User: How does a minibinder grip a helical surface where greasy side chains lie among serines, glutamines and acids? The target is an acyl carrier protein from an unclassified Kitasatospora.

Target sequence: MAPNSTELTTDRQEVIRRIVAEELDLETAELSGSALFIEDLEADSLSLIQIFSRIERELAVSIPQSQMTAMVSLDAIEEVVARYVDGGPSGA

Starting binder: PPNPNRILSFEEDLGLWYGIYKVAERFGPAAIEAVKEAHKSAGVIRVGSLERLMREMAALLRRRMPEEGLEEAVREVEEVFRRAIAAQ

Predicted complex (target, then binder):
């Protein structure tokens, strides 16, 4: 099935999962899509910033700073990244 | 007048450290290490602590960074703090 929607490819999803797990010092089994980084996983603000920066670099994506407060879980990160990964306006 | 004991919200804390980190990223690993040290030391940030944190950040940059780019990095970080202070 061709990825022509706002969905991320499996490869990009795996990169995001790895980055988050590494920066939060978690194993993959500890990282549910809905767990909140701060409230459930005890992340701090700098860890989130480093996750954001690594995602931009490793996926070659540019995400507005205003979106960073929405990136509160793995699921939320994937939704945000999907909107910017093709470099154009979302919704095309 | 701003309440010096008010704790920055999550959004304010994140925005402050993001601004500082993005400056440091452009100036290299020594600047990034200064930001990490300042972040660890700061903990929960109260409005009244912002000027002290700004001075501590400048001092850490001066201690860790080479002379090239140092005063530009300090000025840019201080501008991030001044905007945060002004927003209070």
């Amino acid at each position: 099935m061709a990825p022509n929607s706002t969905e991320l490819t499996t490869d990009r999803q795996e990169v995001i999962r790895r980055i988050v797990a590494e920066e939060l010092d978690l194993e993959t089994a500890e990282l549910s899509g809905s767990a909140l980084f701060i409230e459930d996983l005890e992340a701090d603000s700098l860890s989130l910033i480093q996750i954001f920066s690594r995602i931009e670099r490793e996926l070659a994506v540019s995400i507005p700073q205003s979106q960073m407060t929405a990136m509160v879980s793995l699921d939320a990160i994937e939704e945000v990244v999907a909107r910017y990964v093709d470099g154009g306006p979302s919704g095309a | 007048p701003p309440n010096p004991n008010r704790i920055l919200s999550f959004e304010e804390d994140l925005g402050l450290w993001y601004g500082i980190y993005k400056v440091a990223e452009r100036f290299g690993p020594a600047a990034i290490e200064a930001v990490k040290e300042a972040h660890k030391s700061a903990g929960v940030i109260r409005v009244g602590s912002l000027e002290r944190l700004m001075r501590e950040m400048a001092a850490l940059l001066r201690r860790r960074m080479p002379e090239e780019g140092l005063e530009e990095a300090v000025r840019e970080v201080e501008e991030v703090f001044r905007r945060a202070i002004a927003a209070q």

Advisor: It has to cover the hydrocarbon without stranding the polar groups. The binder's first helix lays Phe10, Leu14, Tyr18 and Tyr21 along a target patch that includes Ile38, Leu48, Ile49, Phe52 and Met68, while its second helix meets target Leu46. All structures and binding changes here are computed, and none is confirmed by measurement.

User: With that as the working design, how does a candidate with E11L and L14I fare?

Advisor: It ranks worse. Ile14 keeps leucine's target partners, Ser45, Ile49 and Met68, while Leu11 loses a faint touch on target Thr69. Binder Ile7 gains target Glu39, but binder Asp13 loses its hydrogen bond to Ser45. Neither substitution can be blamed separately.

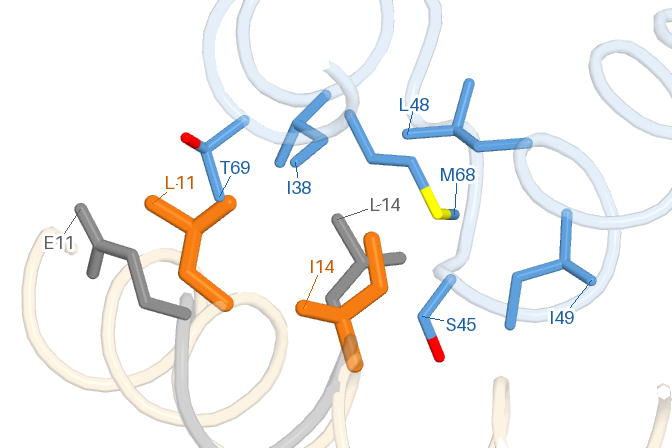
L14I and E11L near target Ser45, Ile49, Met68 and Thr69, with old side chains gray, new ones orange and target residues blue. In every panel, a dashed line is a polar contact in that particular model; the discussion ignores those that don't recur across predictions.

User: What about E11K with E25Y?

Advisor: This candidate ranks far worse and has no reliable docking position. It reverses a peripheral charge and replaces the glutamate that hydrogen-bonds to target Ser53 with a bulky ring. Either could be responsible.

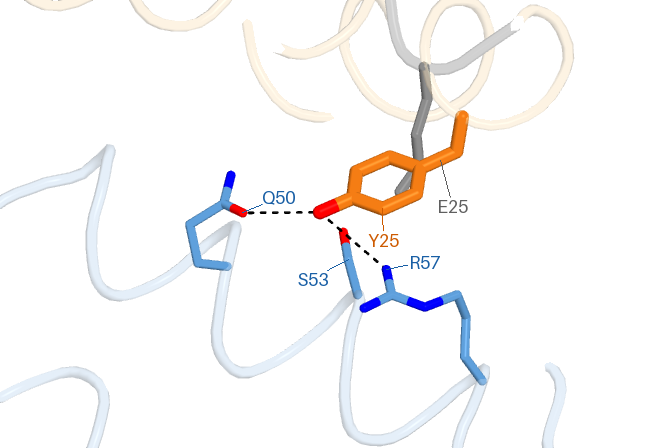
E25Y with target Gln50, Ser53 and Arg57.

User: And L14M with K22E?

Advisor: The ranking is about the same. Flexible Met14 extends its reach to target Leu48 and Thr69, but binder Lys22's salt bridge to target Glu56 disappears, as does Asp13's hydrogen bond. Gains may offset losses, and the working design stays.

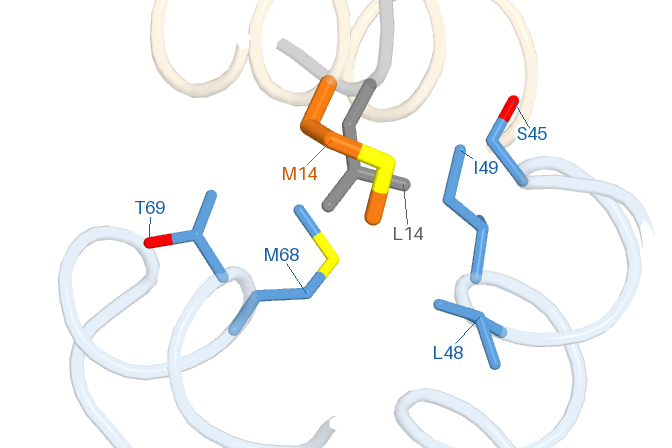
L14M among target Ser45, Leu48, Ile49, Met68 and Thr69.

User: What do D13Y and Y18F do together?

Advisor: They are expected to reduce affinity sharply. One removes the carboxylate that bonds to target Ser45, and the other strips the hydroxyl from a central ring. The complex cannot be placed with confidence, so the cause is unclear.

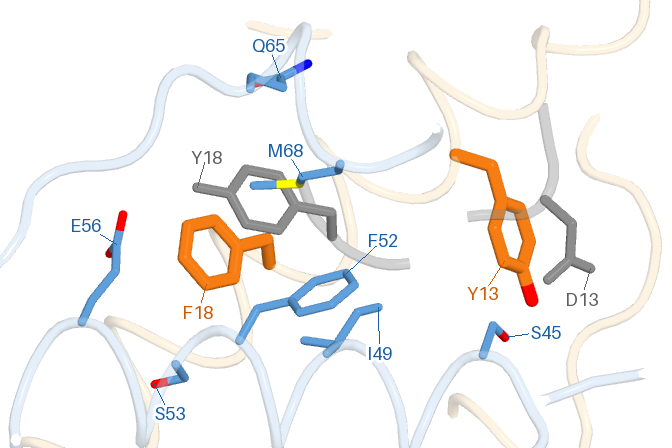
Y18F and D13Y with target Ser45, Ile49, Phe52 and Met68.

User: How about Y18N with K22V?

Advisor: The pair ranks far worse, with no dependable binding arrangement. Asparagine probably cannot cover target Ile49, Phe52 and Met68 as tyrosine does, and valine cannot form a salt bridge, but the two effects are inseparable here.

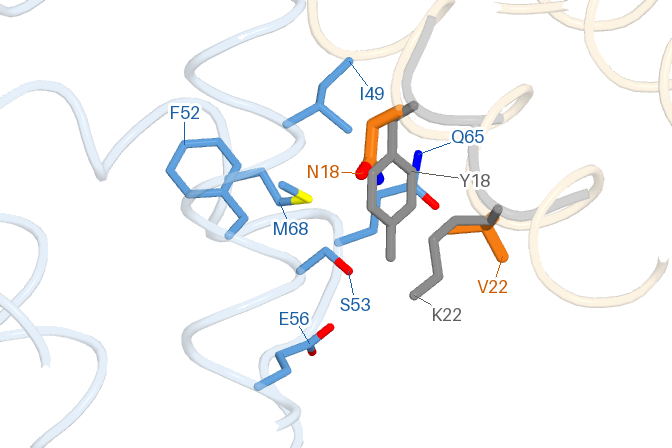
Y18N and K22V near target Ile49, Phe52, Glu56 and Met68.

User: What does Y18D do alone?

Advisor: A large reduction in affinity is expected. Asp18 hydrogen-bonds to target Gln65 and still touches Met68, but lets go of Ile49 and Phe52. A small charged group seems a poor exchange for a ring over this greasy surface.

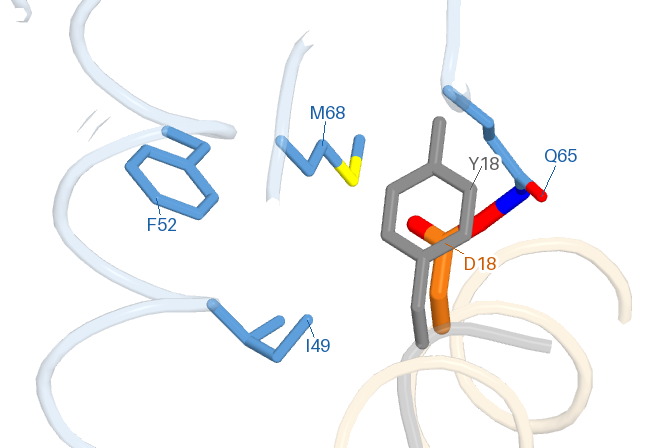
Y18D with target Ile49, Phe52, Gln65 and Met68.

User: And L14H?

Advisor: It ranks worse. Histidine retains target Ile49 but loses Ser45 and Met68, and binder Tyr18 slips off target Phe52. A flat, polar ring probably fills this spot less well than leucine.

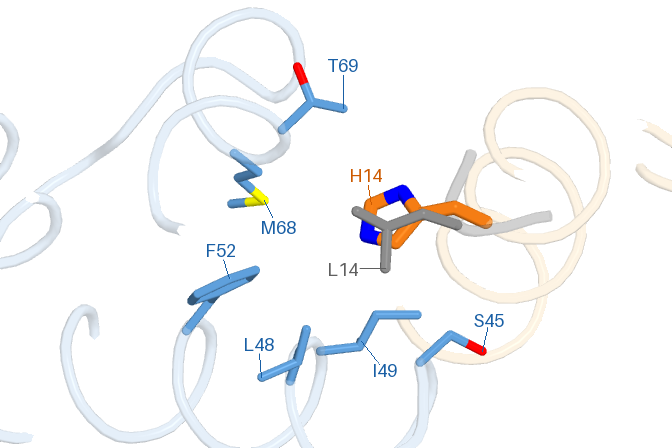
L14H beside target Ser45, Ile49, Phe52 and Met68.

User: What comes of D13S with Y18R?

Advisor: That candidate ranks far worse. Arg18 forms a salt bridge with target Glu56 but abandons Ile49 and Phe52, and Ser13 makes no lasting contact. The resemblance to Y18D suggests that lost hydrophobic cover matters, though Ser13 may contribute.

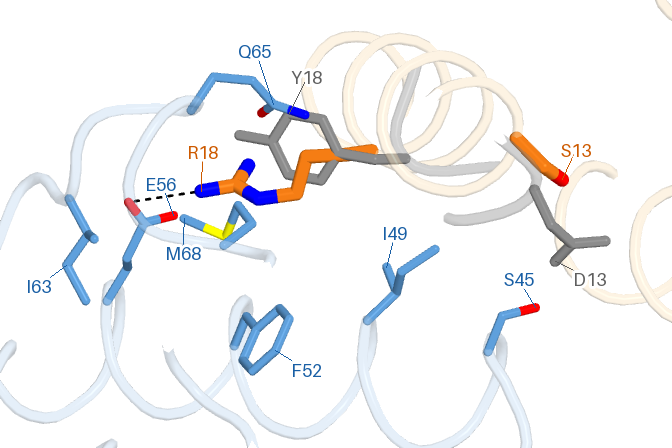
Y18R and D13S with target Ser45, Ile49, Phe52 and Glu56.

User: What about Y18F by itself?

Advisor: Expected affinity is essentially unchanged. Phenylalanine loses target Phe52 but keeps Ile49, Gln65 and Met68, and binder Tyr21 picks up target Leu46. The ring over Ile49 appears to matter more than the hydroxyl. The working design keeps tyrosine.

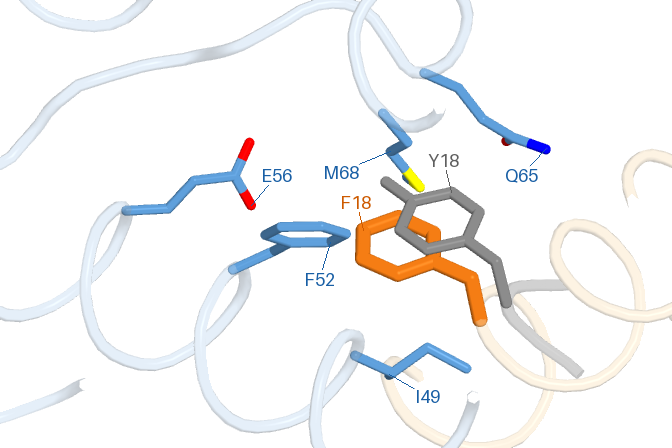
Y18F against target Ile49, Phe52, Gln65 and Met68.

User: How do W17M and E25K fare?

Advisor: Together they rank far worse. Met17, like tryptophan, only grazes the target, and Lys25 keeps the hydrogen bond to target Ser53, so the contacts do not explain the drop. Repulsion from target Arg57 is one possibility.

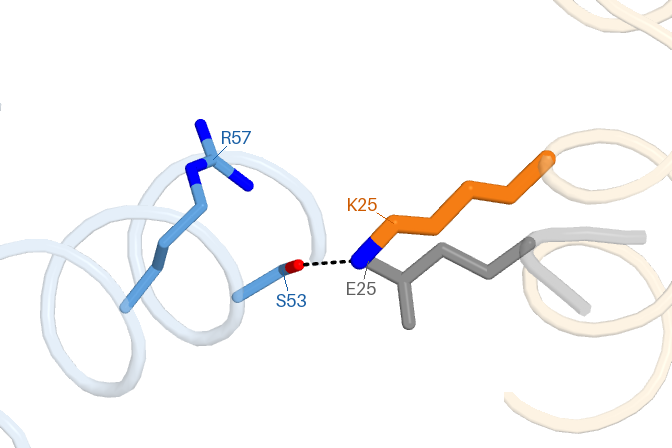
E25K beside target Ser53 and Arg57.

User: And D13Y alone?

Advisor: It ranks about level and is not carried forward. Tyr13 rests against target Ser45 instead of bonding to it, while binder Tyr18 and Lys22 gain hydrogen bonds to target Glu56 and Ser53. D13Y and Y18F are thus each tolerated, though their combination is not. Perhaps Tyr18's hydroxyl compensates for losing Asp13.

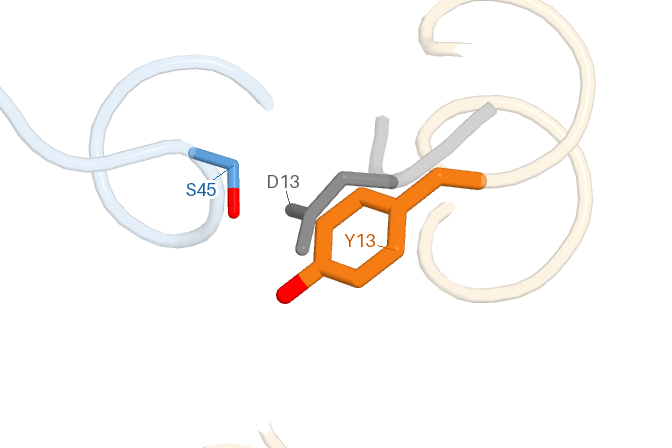
D13Y next to target Ser45.

User: On the second helix, what does K36M do?

Advisor: It is expected to reduce affinity greatly, and the binder's placement becomes uncertain. Lys36 lies against target Leu46, a contact methionine could plausibly make too. The positive charge may matter on this acidic target, although no salt bridge shows it.

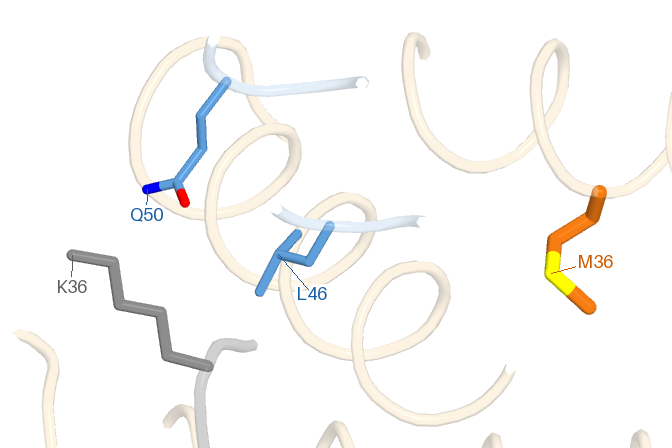
K36M laid onto the working design's pose, near target Leu46 and Gln50.

User: What about F10L with D13H?

Advisor: The ranking hardly moves, so the working design stays. Leu10 trades target Ile38 and Leu48 for Thr69, His13 preserves the hydrogen bond to target Ser45, and binder His39 gains one to the backbone of target Leu46. This end of the helix seems adaptable.

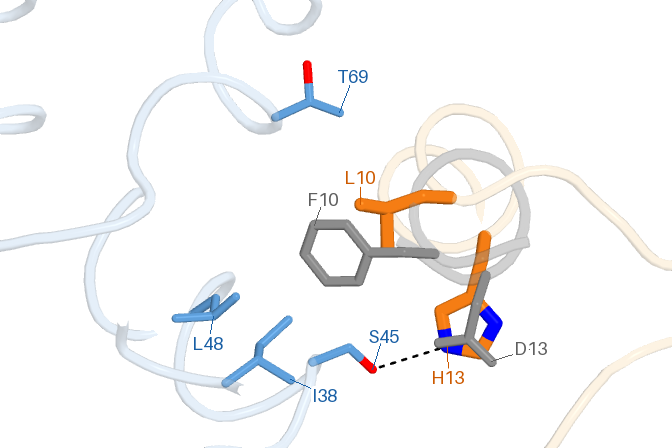
F10L and D13H with target Ile38, Ser45, Leu48 and Thr69.

User: And W17F with Y21V?

Advisor: This candidate ranks worse. Val21 holds target Ile49 but no longer reaches Gln50, and Phe17 merely brushes Ile49. Both side chains shrink, so thinner coverage is a plausible cause.

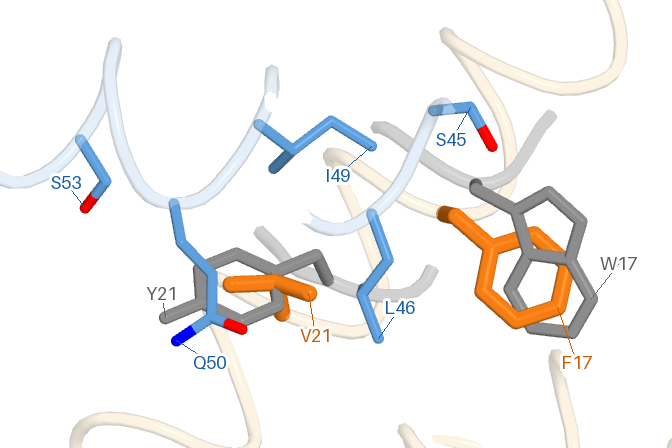
Y21V and W17F near target Ser45, Ile49 and Gln50.

User: What happens with E25L and H39V?

Advisor: Little change in affinity is expected, and neither is kept. Leu25 gives up the hydrogen bond to target Ser53. Val39 keeps target Leu46 but loses Asp44 and the bond to Ser45, while binder Tyr18 gains a bond to target Glu56. Neither lost bond appears essential.

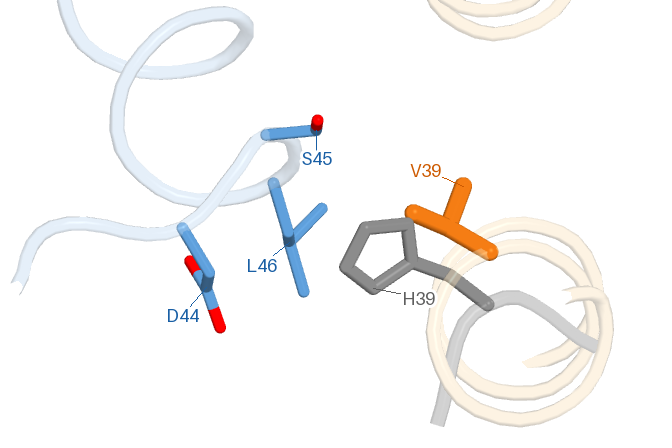
H39V beside target Asp44, Ser45 and Leu46.

User: How does K36Y do?

Advisor: It ranks far worse, with no trustworthy docked structure to show whether the ring meets target Leu46. Methionine and tyrosine differ in shape but both lack lysine's charge, which strengthens the inference that the charge matters.

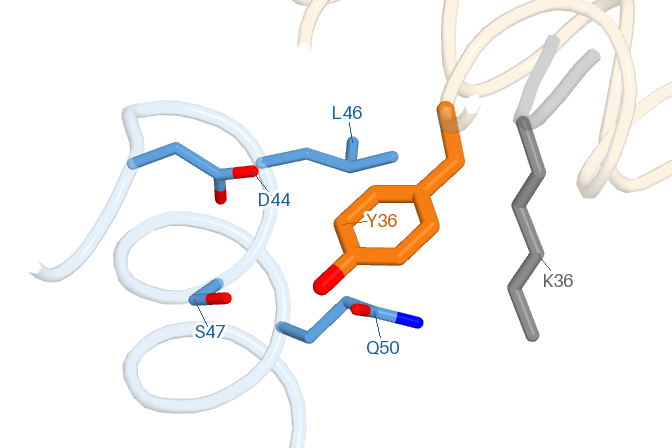
K36Y laid onto the working design's pose, near target Asp44, Leu46 and Gln50.

User: What about G15N with H39F?

Advisor: The pair ranks better and becomes the working design. Gly15 only skims target Gln65, whereas Asn15 makes a backbone hydrogen bond with it. Phe39 lies across target Asp44, Ser45 and Leu46, replacing histidine's hydrogen bond with nonpolar contact. Binder Tyr18 also bonds to target Glu56, and binder Tyr21 reaches Leu46. Either substitution, or both, may supply the gain.

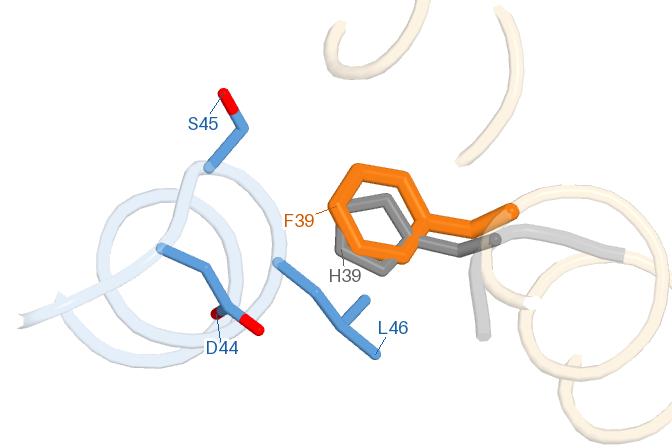
H39F against target Asp44, Ser45 and Leu46.

User: And adding G19D?

Advisor: It is expected to enhance affinity and is carried forward. Glycine scarcely reaches target Gln65, but Asp19 hydrogen-bonds to it, and binder Asn15 switches from its backbone bond to a side-chain one. Holding this glutamine from successive helical turns apparently outweighs losing the links from binder Tyr18 and Lys22 to target Glu56.

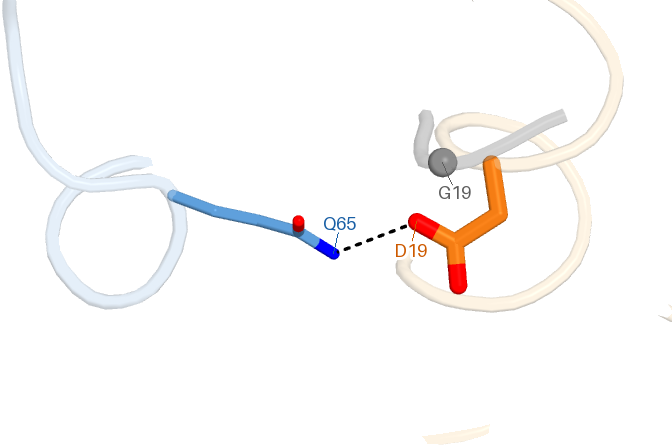
G19D with target Gln65.

User: Which design comes out best overall?

Advisor: The one carrying G15N, G19D and H39F. It ranks far better than the start, and its interface is predicted with confidence.

Final binder: PPNPNRILSFEEDLNLWYDIYKVAERFGPAAIEAVKEAFKSAGVIRVGSLERLMREMAALLRRRMPEEGLEEAVREVEEVFRRAIAAQ

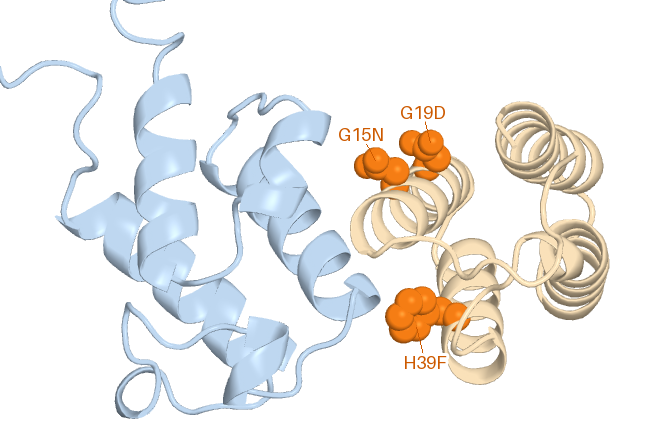
The final complex, with the target pale blue, the binder pale orange and side chains that differ from the start as orange spheres.

User: So what does this target want from a binder?

Advisor: The predictions favor a hydrophobic center with polar partners at its rim. Binder position 14 suits leucine, or possibly methionine, against target Ile49 and Met68. Position 18 needs a tyrosine or phenylalanine ring over the same residues, and Tyr21 extends the cover to target Leu46 and Gln50. At the rim, Asn15 and Asp19 hydrogen-bond to target Gln65. On the second helix, Lys36 and Phe39 meet target Leu46, though the benefits of Phe39 and Asn15 are seen only together. Positions 10 and 13 look more forgiving, and the salt bridge to target Glu56 appears dispensable.

The predictions argue against histidine at binder position 14, small polar or charged residues at 18, and replacing Lys36 with a neutral side chain. Paired results also advise caution over shrinking 17 and 21, or placing lysine or tyrosine at 25. Even substitutions tolerated singly, such as D13Y and Y18F, can rank far worse together.